The binder covers a strand and its adjoining acidic turn on a DUF6916 family protein from Terasakiella pusilla, along with a neighboring, largely hydrophobic patch.

Target sequence: MSEKLLVLEDFQDKVQHPFVLELDEETQITFTLTDCISTTVQEFPDRKRDPFHLIFTAPKTLRIPQGTYPLTHDTLGQNLLFLVPVGEKDDTIIYQVIFS

Starting antibody Fv: VH: QVQLVESGGGVVQPGRSLRLSCAASGFTINDAVMHWVRQAPGKGLEWVAVMVALLGLTDYVDSVKGRFTISRDNSKNTLYLQMNRLRAEDTAVYYCARYNKRLIFLNPGGGPDNEAVWGQGTTVTVSS VL: DIQMTQSPSSLSASVGDRVTITCRASQGSYTKRGWYQQKPGKAPKRLIYALDKLESGVPSRFSGSGSGTEFTLTISSVQPEDFVTYYCLQSDDLTGTFGGGTKVEIK

Predicted complex (target, then binder):
Amino acid sequence: MSEKLLVLEDFQDKVQHPFVLELDEETQITFTLTDCISTTVQEFPDRKRDPFHLIFTAPKTLRIPQGTYPLTHDTLGQNLLFLVPVGEKDDTIIYQVIFS
Amino acid sequence: QVQLVESGGGVVQPGRSLRLSCAASGFTINDAVMHWVRQAPGKGLEWVAVMVALLGLTDYVDSVKGRFTISRDNSKNTLYLQMNRLRAEDTAVYYCARYNKRLIFLNPGGGPDNEAVWGQGTTVTVSS
Amino acid sequence: DIQMTQSPSSLSASVGDRVTITCRASQGSYTKRGWYQQKPGKAPKRLIYALDKLESGVPSRFSGSGSGTEFTLTISSVQPEDFVTYYCLQSDDLTGTFGGGTKVEIK
């Protein structure tokens, strides 16, 4: 289990890459990273990193509850990400992950 | 022991309905990914439906969408397949299956949890 | 949708022969692959999961391999009980696609 501090730059070159939630040895859920967004900075002197958020999408049939899930990327490895469903667009569910 | 037992098959006319049951013992279906798979006479295997009960997810092969519904009753540890508007091409042996004992992220230490279990199958015949 | 081509559809072998069965999928990225055996009148039995991992209780003469869009089942030395039908499976997220099957027959 990695305990590295994730920053925006870890994700910027992984837009359109799959991030996988493994359910068992035969099934999984694939999320696509679609956006990495810097958050407008308010002065906060104790901040460990610049805030940002990620947008992931998945097919509409893959709506899961808000929660912390271990998502795996080929080169970034497995990270616990708190996914929040924030909307739908066409046939997709849109999830947000906030880093502050 | 781990076991899956299907029931509810039979001979029905086109347009009618049947509900298949799959009684599970030795594990909790709510913690697993559960599947229905069918096999038409003399043909290969075809995946039909999946349920990830803990996550509220279901999905179906296109040919049965809108007609078949997968569900479960946790108090009876039983999986169901409600089959409506049956067609001749739905004629098959229907199996329920579990590929692994439980979802991987419920067992983060990750020992071997891989034990595929299939029921004996129940036969559905749709004919005039 | 994944299209799956399993080949050959049948083959003949003698006891002790090496047998290889191949599946080709239209997509291969971030998917899971397995192999099943089915005796007449019986439910399928999983032999291989996660591409190359042997199910508990399955003889070591069975092995799986593959990369890209292609994966194989190998039986290193076919035994009398192995003359049955084999199916590959590739899962794409929650859904799965079985190959058309390969009947292994005694020569």

Binder residues are marked HC (heavy chain) or LC (light chain), and unmarked residues belong to the target. Numbering runs sequentially along each chain. All structures and outcomes here come from computation, and none from experiment. Each step is compared with the parent, the best design so far.

## Step 1

HC Leu55 lies against Ile64, Pro65 and Tyr69, LC Tyr49 meets Glu25, and LC Asp93 hydrogen-bonds to Thr30. What follows from HC Leu55Arg, LC Tyr49Val and LC Asp93Glu?

Result: The variant ranks far lower, with no reliable binding pose. Arginine's charge may suit the hydrophobic patch poorly.

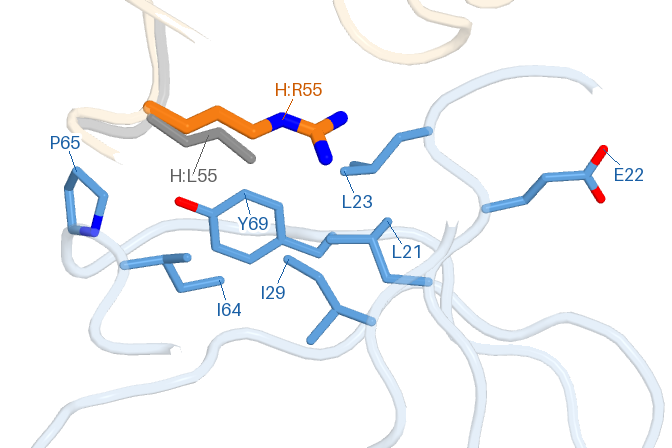
HC Leu55Arg overlaid on the parent's pose near Ile64, Pro65 and Tyr69, with the old side chain gray, the new orange and target residues blue. In every panel, a dashed line is a polar contact in that particular model; the description keeps to bonds found in a majority of the models.

## Step 2

LC Lys32 forms a salt bridge with Glu22, and LC Ala50 grazes Glu25. How do LC Lys32Ser and LC Ala50Ile fare alongside HC Leu55His at the hydrophobic patch?

Result: The calculation strongly disfavors them and finds no convincing pose. Serine cannot form that salt bridge, which may contribute.

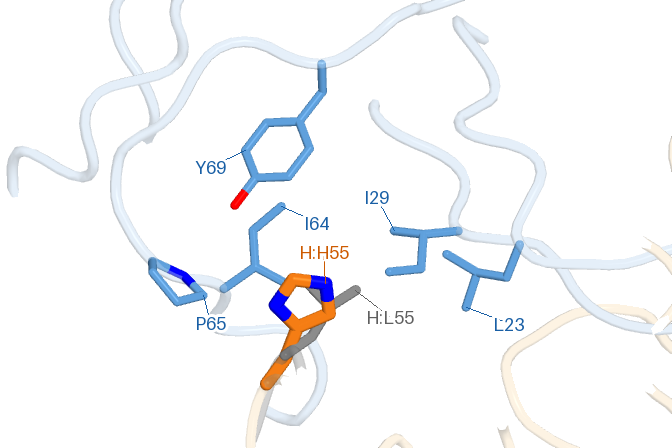
HC Leu55His overlaid on the parent's pose near Ile64, Pro65 and Tyr69.

## Step 3

HC Val52 and HC Phe105 touch Leu23, the latter also reaching Leu21 and Pro70, while LC Tyr30 contacts Pro18 and Gln28. What about HC Val52Ser, HC Phe105Tyr and LC Tyr30Leu?

Result: They are predicted to destabilize the complex greatly, leaving its geometry uncertain. Two new hydroxyls near Leu23 could be costly to bury.

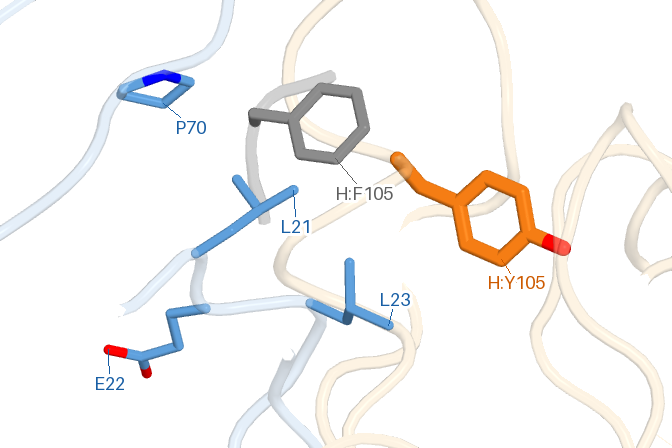
HC Phe105Tyr overlaid on the parent's pose near Leu21, Leu23 and Pro70.

## Step 4

HC Ile104 runs along Glu22 to Asp24, pairing backbones with Leu23. HC Asn114 touches Glu25, and LC Tyr30's backbone hydrogen-bonds to Gln28. What do HC Ile104Val, HC Asn114Lys and LC Tyr30Asn do?

Result: This variant ranks higher and becomes the parent. All three positions keep their contacts, HC Asn100 gains a hydrogen bond to the Glu25 backbone, and LC Asp93 loses Ile29. Lysine plausibly complements the acidic turn, though no mutation is tested alone.

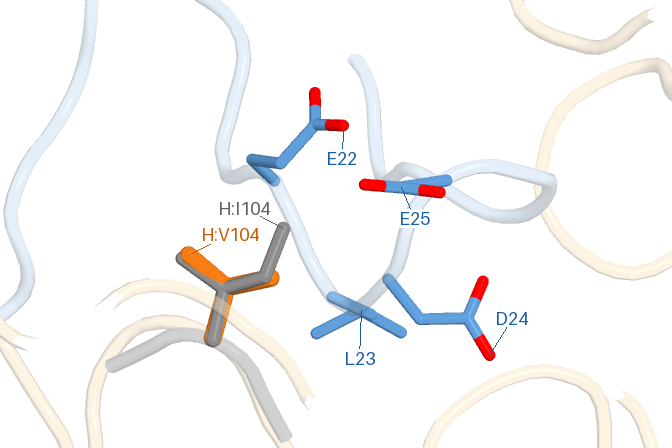
HC Ile104Val beside Glu22, Leu23 and Asp24.

## Step 5

HC Tyr99 rests on Glu26, HC Val104 pairs with Leu23, and LC Gly96 has no lasting contact. Where do HC Tyr99Phe, HC Val104Asp and LC Gly96Leu lead?

Result: The set is disfavored by the calculation. HC Phe99 still meets Glu26 and LC Leu96 brushes the turn, but HC Asp104 loses its hold on the strand, perhaps repelled by Glu22 and Asp24.

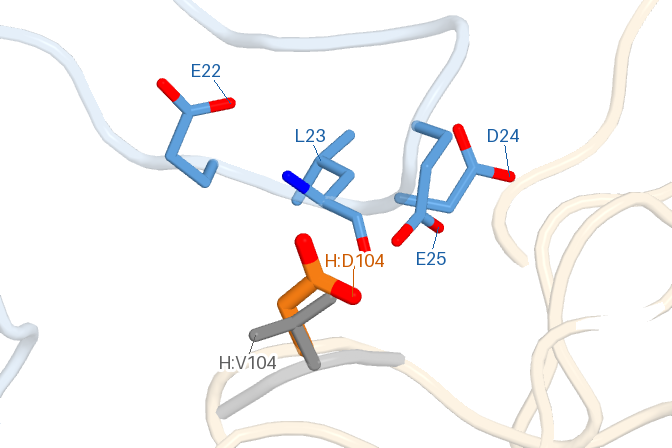
HC Val104Asp near Glu22, Leu23 and Asp24.

## Step 6

HC Leu57 covers Leu62 to Ile64, HC Asn100 contacts Asp24 and Glu25, and HC Val104 lines the strand. What happens with HC Leu57Tyr, HC Asn100Lys and HC Val104Trp?

Result: The ranking drops steeply, and no dependable pose emerges. All three side chains grow, so crowding is a possible cause.

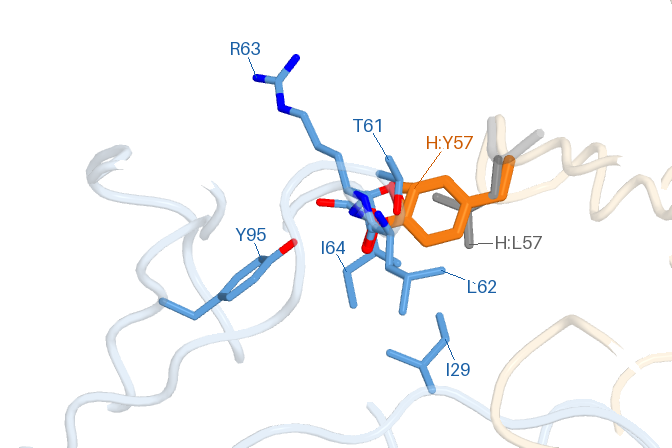
HC Leu57Tyr with Leu62, Arg63 and Ile64.

## Step 7

LC Thr31 skims Gln28, LC Ser91 hydrogen-bonds to the Glu26 backbone, and LC Asp93 bonds to Thr30 and touches Leu62. How does the complex respond to LC Thr31Phe, LC Ser91Arg and LC Asp93Glu?

Result: They are predicted to stabilize it, and all three carry forward. LC Arg91 forms a salt bridge with Glu26 and touches Thr27. LC Glu93 keeps both Thr30 hydrogen bonds and reaches Ile29, while LC Phe31 makes no steady contact. HC Asn100 adds a bond to Glu25's side chain. The new charge pair is a likely contributor.

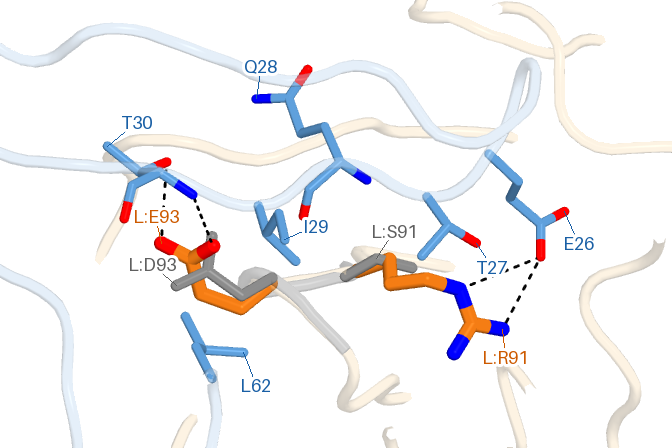
LC Ser91Arg and LC Asp93Glu with Glu26, Thr27, Ile29 and Thr30.

## Step 8

HC Val33 touches Asp24, HC Leu57 spans Leu62 and Ile64, and LC Lys32 pairs with Glu22. What is the effect of HC Val33Thr, HC Leu57Met and LC Lys32Phe?

Result: The variant is heavily disfavored and cannot be placed confidently. Removing the lysine's charge is again a suspect.

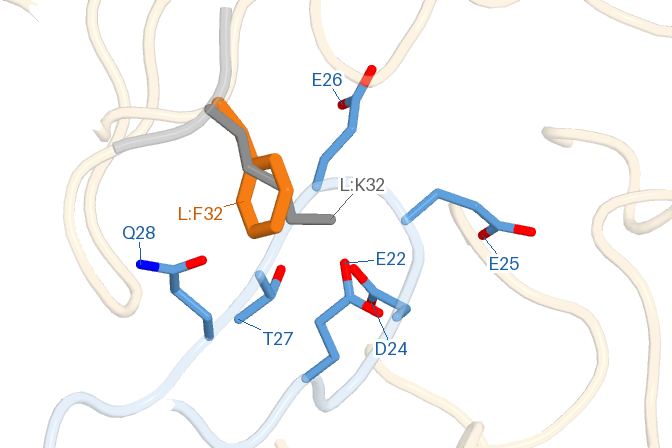
LC Lys32Phe with Glu22, Glu25, Glu26 and Gln28.

## Step 9

HC Leu57 sits on Leu62 and Ile64, HC Tyr99 on Glu26, and LC Glu93 bonds to Thr30. How do HC Leu57Tyr, HC Tyr99Ile and LC Glu93Leu compare?

Result: They rank much lower. The pose shifts: HC Tyr57 keeps only Leu62, HC Ile99 just grazes Glu25, and LC Leu93 moves to Thr27, Thr61 and Leu62. Leucine's side chain cannot hydrogen-bond, so an anchor at Thr30 may be lost.

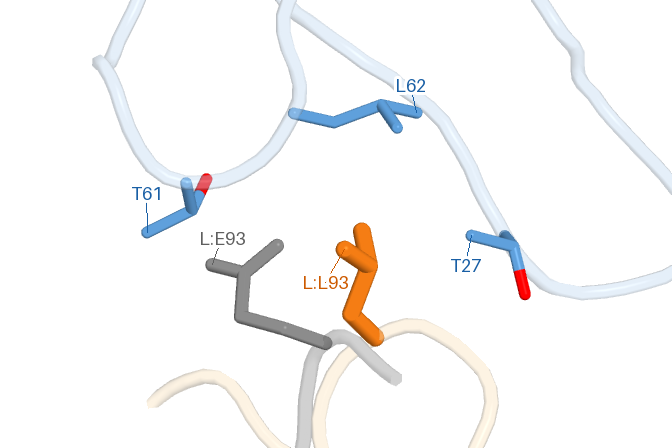
LC Glu93Leu near Thr27, Thr61 and Leu62, with the parent overlaid on the new pose.

## Step 10

HC Asn100 hydrogen-bonds to Glu25, HC Lys114 touches it, and LC Arg91 pairs with Glu26. What comes of HC Asn100Glu, HC Lys114Asn and LC Arg91Ser?

Result: A large destabilization is predicted. HC Glu100 puts a like charge beside Glu25, HC Asn114 loses contact, and LC Ser91 offers Glu26 only hydrogen bonds. LC Arg46 also loses its salt bridge to Glu25. Together the mutations probably spoil the charge match with the turn.

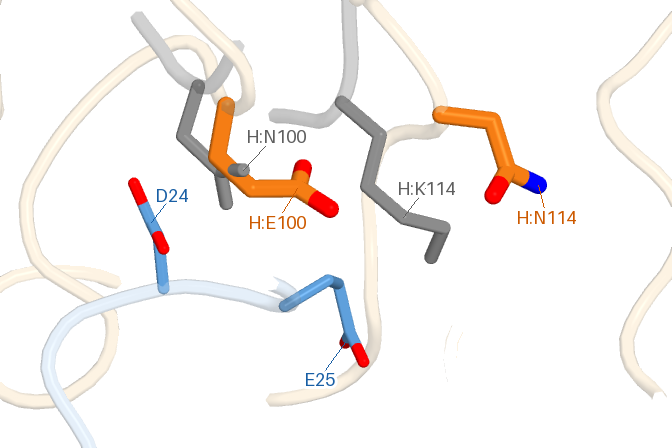
HC Asn100Glu and HC Lys114Asn near Asp24 and Glu25.

## Step 11

HC Leu54 brushes Pro65, LC Phe31 has no regular partner, and LC Leu94 nestles against Ile29 and Leu62. What about HC Leu54Asp, LC Phe31Val and LC Leu94Trp?

Result: The calculation disfavors them sharply and gives no trustworthy pose. Tryptophan may be too large for the leucine's space.

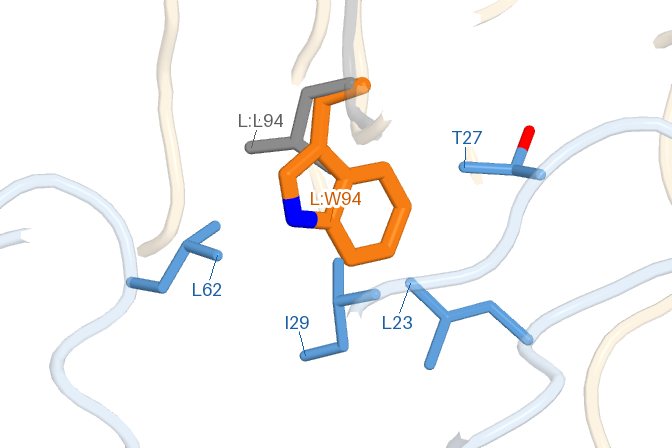
LC Leu94Trp overlaid on the parent's pose near Ile29 and Leu62.

## Step 12

HC Tyr99 and LC Arg91 both engage Glu26, and HC Leu103 touches Leu23. How do HC Tyr99His, HC Leu103Tyr and LC Arg91Pro perform?

Result: They fall far below the parent in rank, with the pose unresolved. Proline removes a salt-bridge partner and could distort the LC loop.

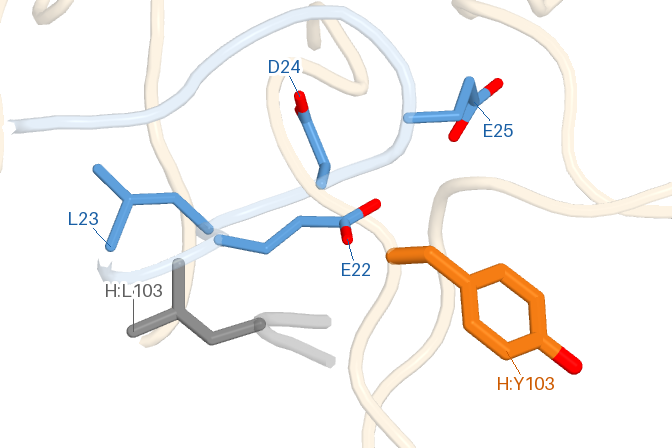
HC Leu103Tyr overlaid on the parent's pose near Leu23.

## Step 13

HC Val33 adjoins Asp24, HC Leu55 covers Ile64, Pro65 and Tyr69, and LC Arg91 pairs with Glu26. What follows HC Val33Glu, HC Leu55Tyr and LC Arg91Asn?

Result: The complex is predicted to be much less stable, and no clear arrangement emerges. Adding an acid and removing a base near the acidic turn may both hurt.

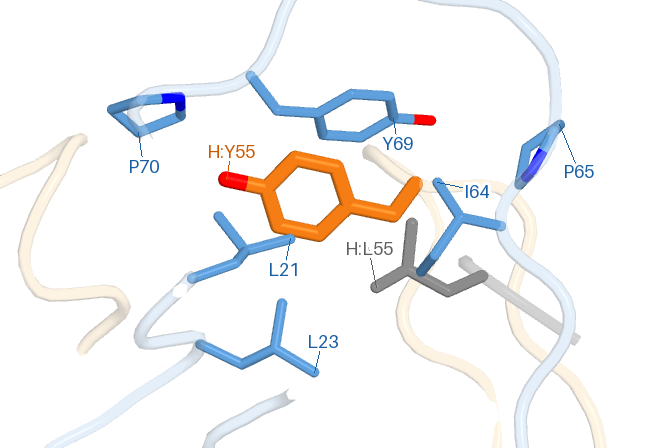
HC Leu55Tyr with Ile64, Pro65 and Tyr69.

## Step 14

HC Val33 meets Asp24, LC Ala50 skims Glu25, and LC Leu94 contacts Ile29 and Leu62. Where do HC Val33Leu, LC Ala50Asn and LC Leu94Gln rank?

Result: They rank far lower, without a credible pose. Glutamine is probably too polar for those two aliphatic partners.

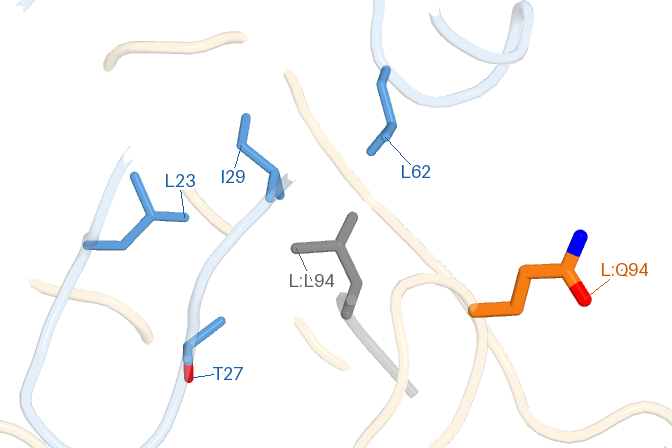
LC Leu94Gln overlaid on the parent's pose near Ile29 and Leu62.

## Step 15

HC Leu57 touches Leu62 and Ile64, HC Asn100 bonds to Glu25, and LC Lys32 pairs with Glu22. What do HC Leu57Phe, HC Asn100Tyr and LC Lys32Asn bring?

Result: The combination is strongly disfavored, and its placement is uncertain. Added bulk or the missing lysine charge could be responsible.

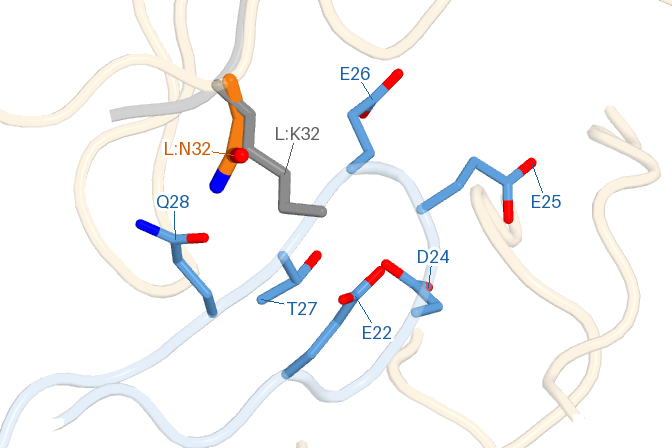
LC Lys32Asn overlaid on the parent's pose near Glu22, Glu25 and Glu26.

## Step 16

HC Phe105 spans Leu21, Tyr69 and Pro70, HC Lys114 meets Glu25, and LC Leu94 touches Ile29 and Leu62. How do HC Phe105Ile, HC Lys114Trp and LC Leu94Met fare?

Result: They are predicted to destabilize the complex. HC Ile105 retains only Tyr69, HC Trp114 loses contact, and LC Met94 trades Leu62 for Leu23. Reduced hydrophobic coverage and the lost charge may each contribute.

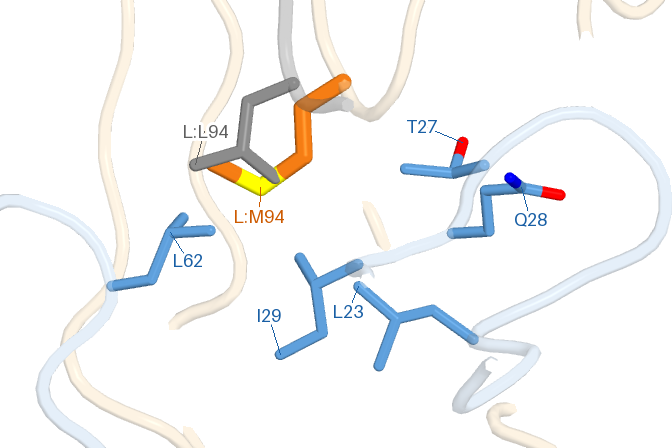
LC Leu94Met with Leu23, Ile29 and Leu62.

## Step 17

HC Leu55 lies on Ile64, Pro65 and Tyr69, HC Tyr99 on Glu26, and LC Phe31 lacks a steady contact. What changes with HC Leu55Phe, HC Tyr99Phe and LC Phe31Trp?

Result: The variant ranks lower. Both new phenylalanines keep the old partners, and LC Trp31 grazes Gln28. Elsewhere small gains and losses mix, so the contacts do not explain the drop.

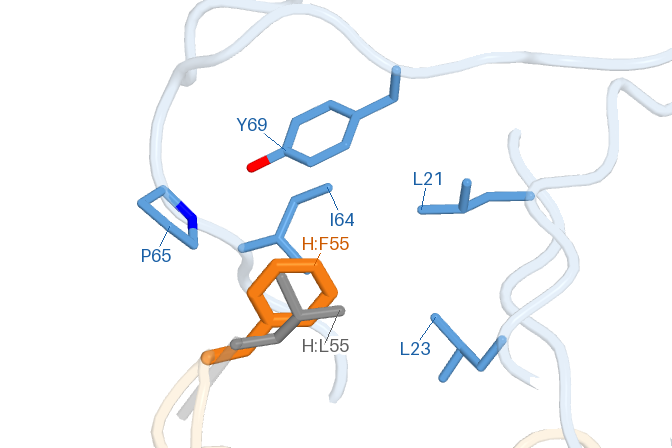
HC Leu55Phe with Ile64, Pro65 and Tyr69.

## What the target wants

The best design comes from step 7 and ranks far higher than the start, with a confidently predicted interface. It carries HC Ile104Val and Asn114Lys, plus LC Tyr30Asn, Thr31Phe, Ser91Arg and Asp93Glu.

Final Fv: VH: QVQLVESGGGVVQPGRSLRLSCAASGFTINDAVMHWVRQAPGKGLEWVAVMVALLGLTDYVDSVKGRFTISRDNSKNTLYLQMNRLRAEDTAVYYCARYNKRLVFLNPGGGPDKEAVWGQGTTVTVSS VL: DIQMTQSPSSLSASVGDRVTITCRASQGSNFKRGWYQQKPGKAPKRLIYALDKLESGVPSRFSGSGSGTEFTLTISSVQPEDFVTYYCLQRDELTGTFGGGTKVEIK

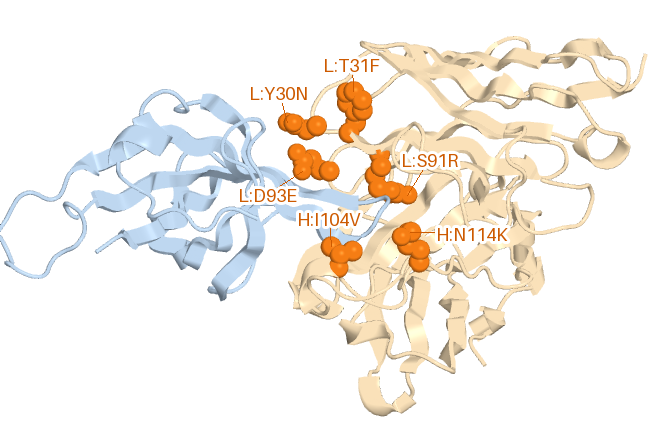
The final complex, with the target pale blue, the binder pale orange and side chains that differ from the start as orange spheres.

Because mutations come in threes, preferences at single positions are inferences. Around the acidic residues, the predictions favor well-placed positive charge: LC Lys32 at Glu22, LC Arg91 at Glu26, LC Arg46 at Glu25 and Glu26, and HC Lys114 beside Glu25. They also favor hydrogen bonds from compact HC Asn100 to Glu25 and from LC Glu93 to Thr30, with HC Tyr99 against Glu26 and a β-branched HC Val104 pairing backbones with Leu23.

On the hydrophobic surface, they favor leucines at HC 55, HC 57 and LC 94, valine at HC 52 and leucine at HC 103 against Leu23, and HC Phe105 over Leu21, Tyr69 and Pro70. They argue against new acids facing Glu22 to Glu26, losing the salt bridges, replacing HC Val33, enlarging HC Asn100, and putting polar or bulkier side chains in place of those leucines.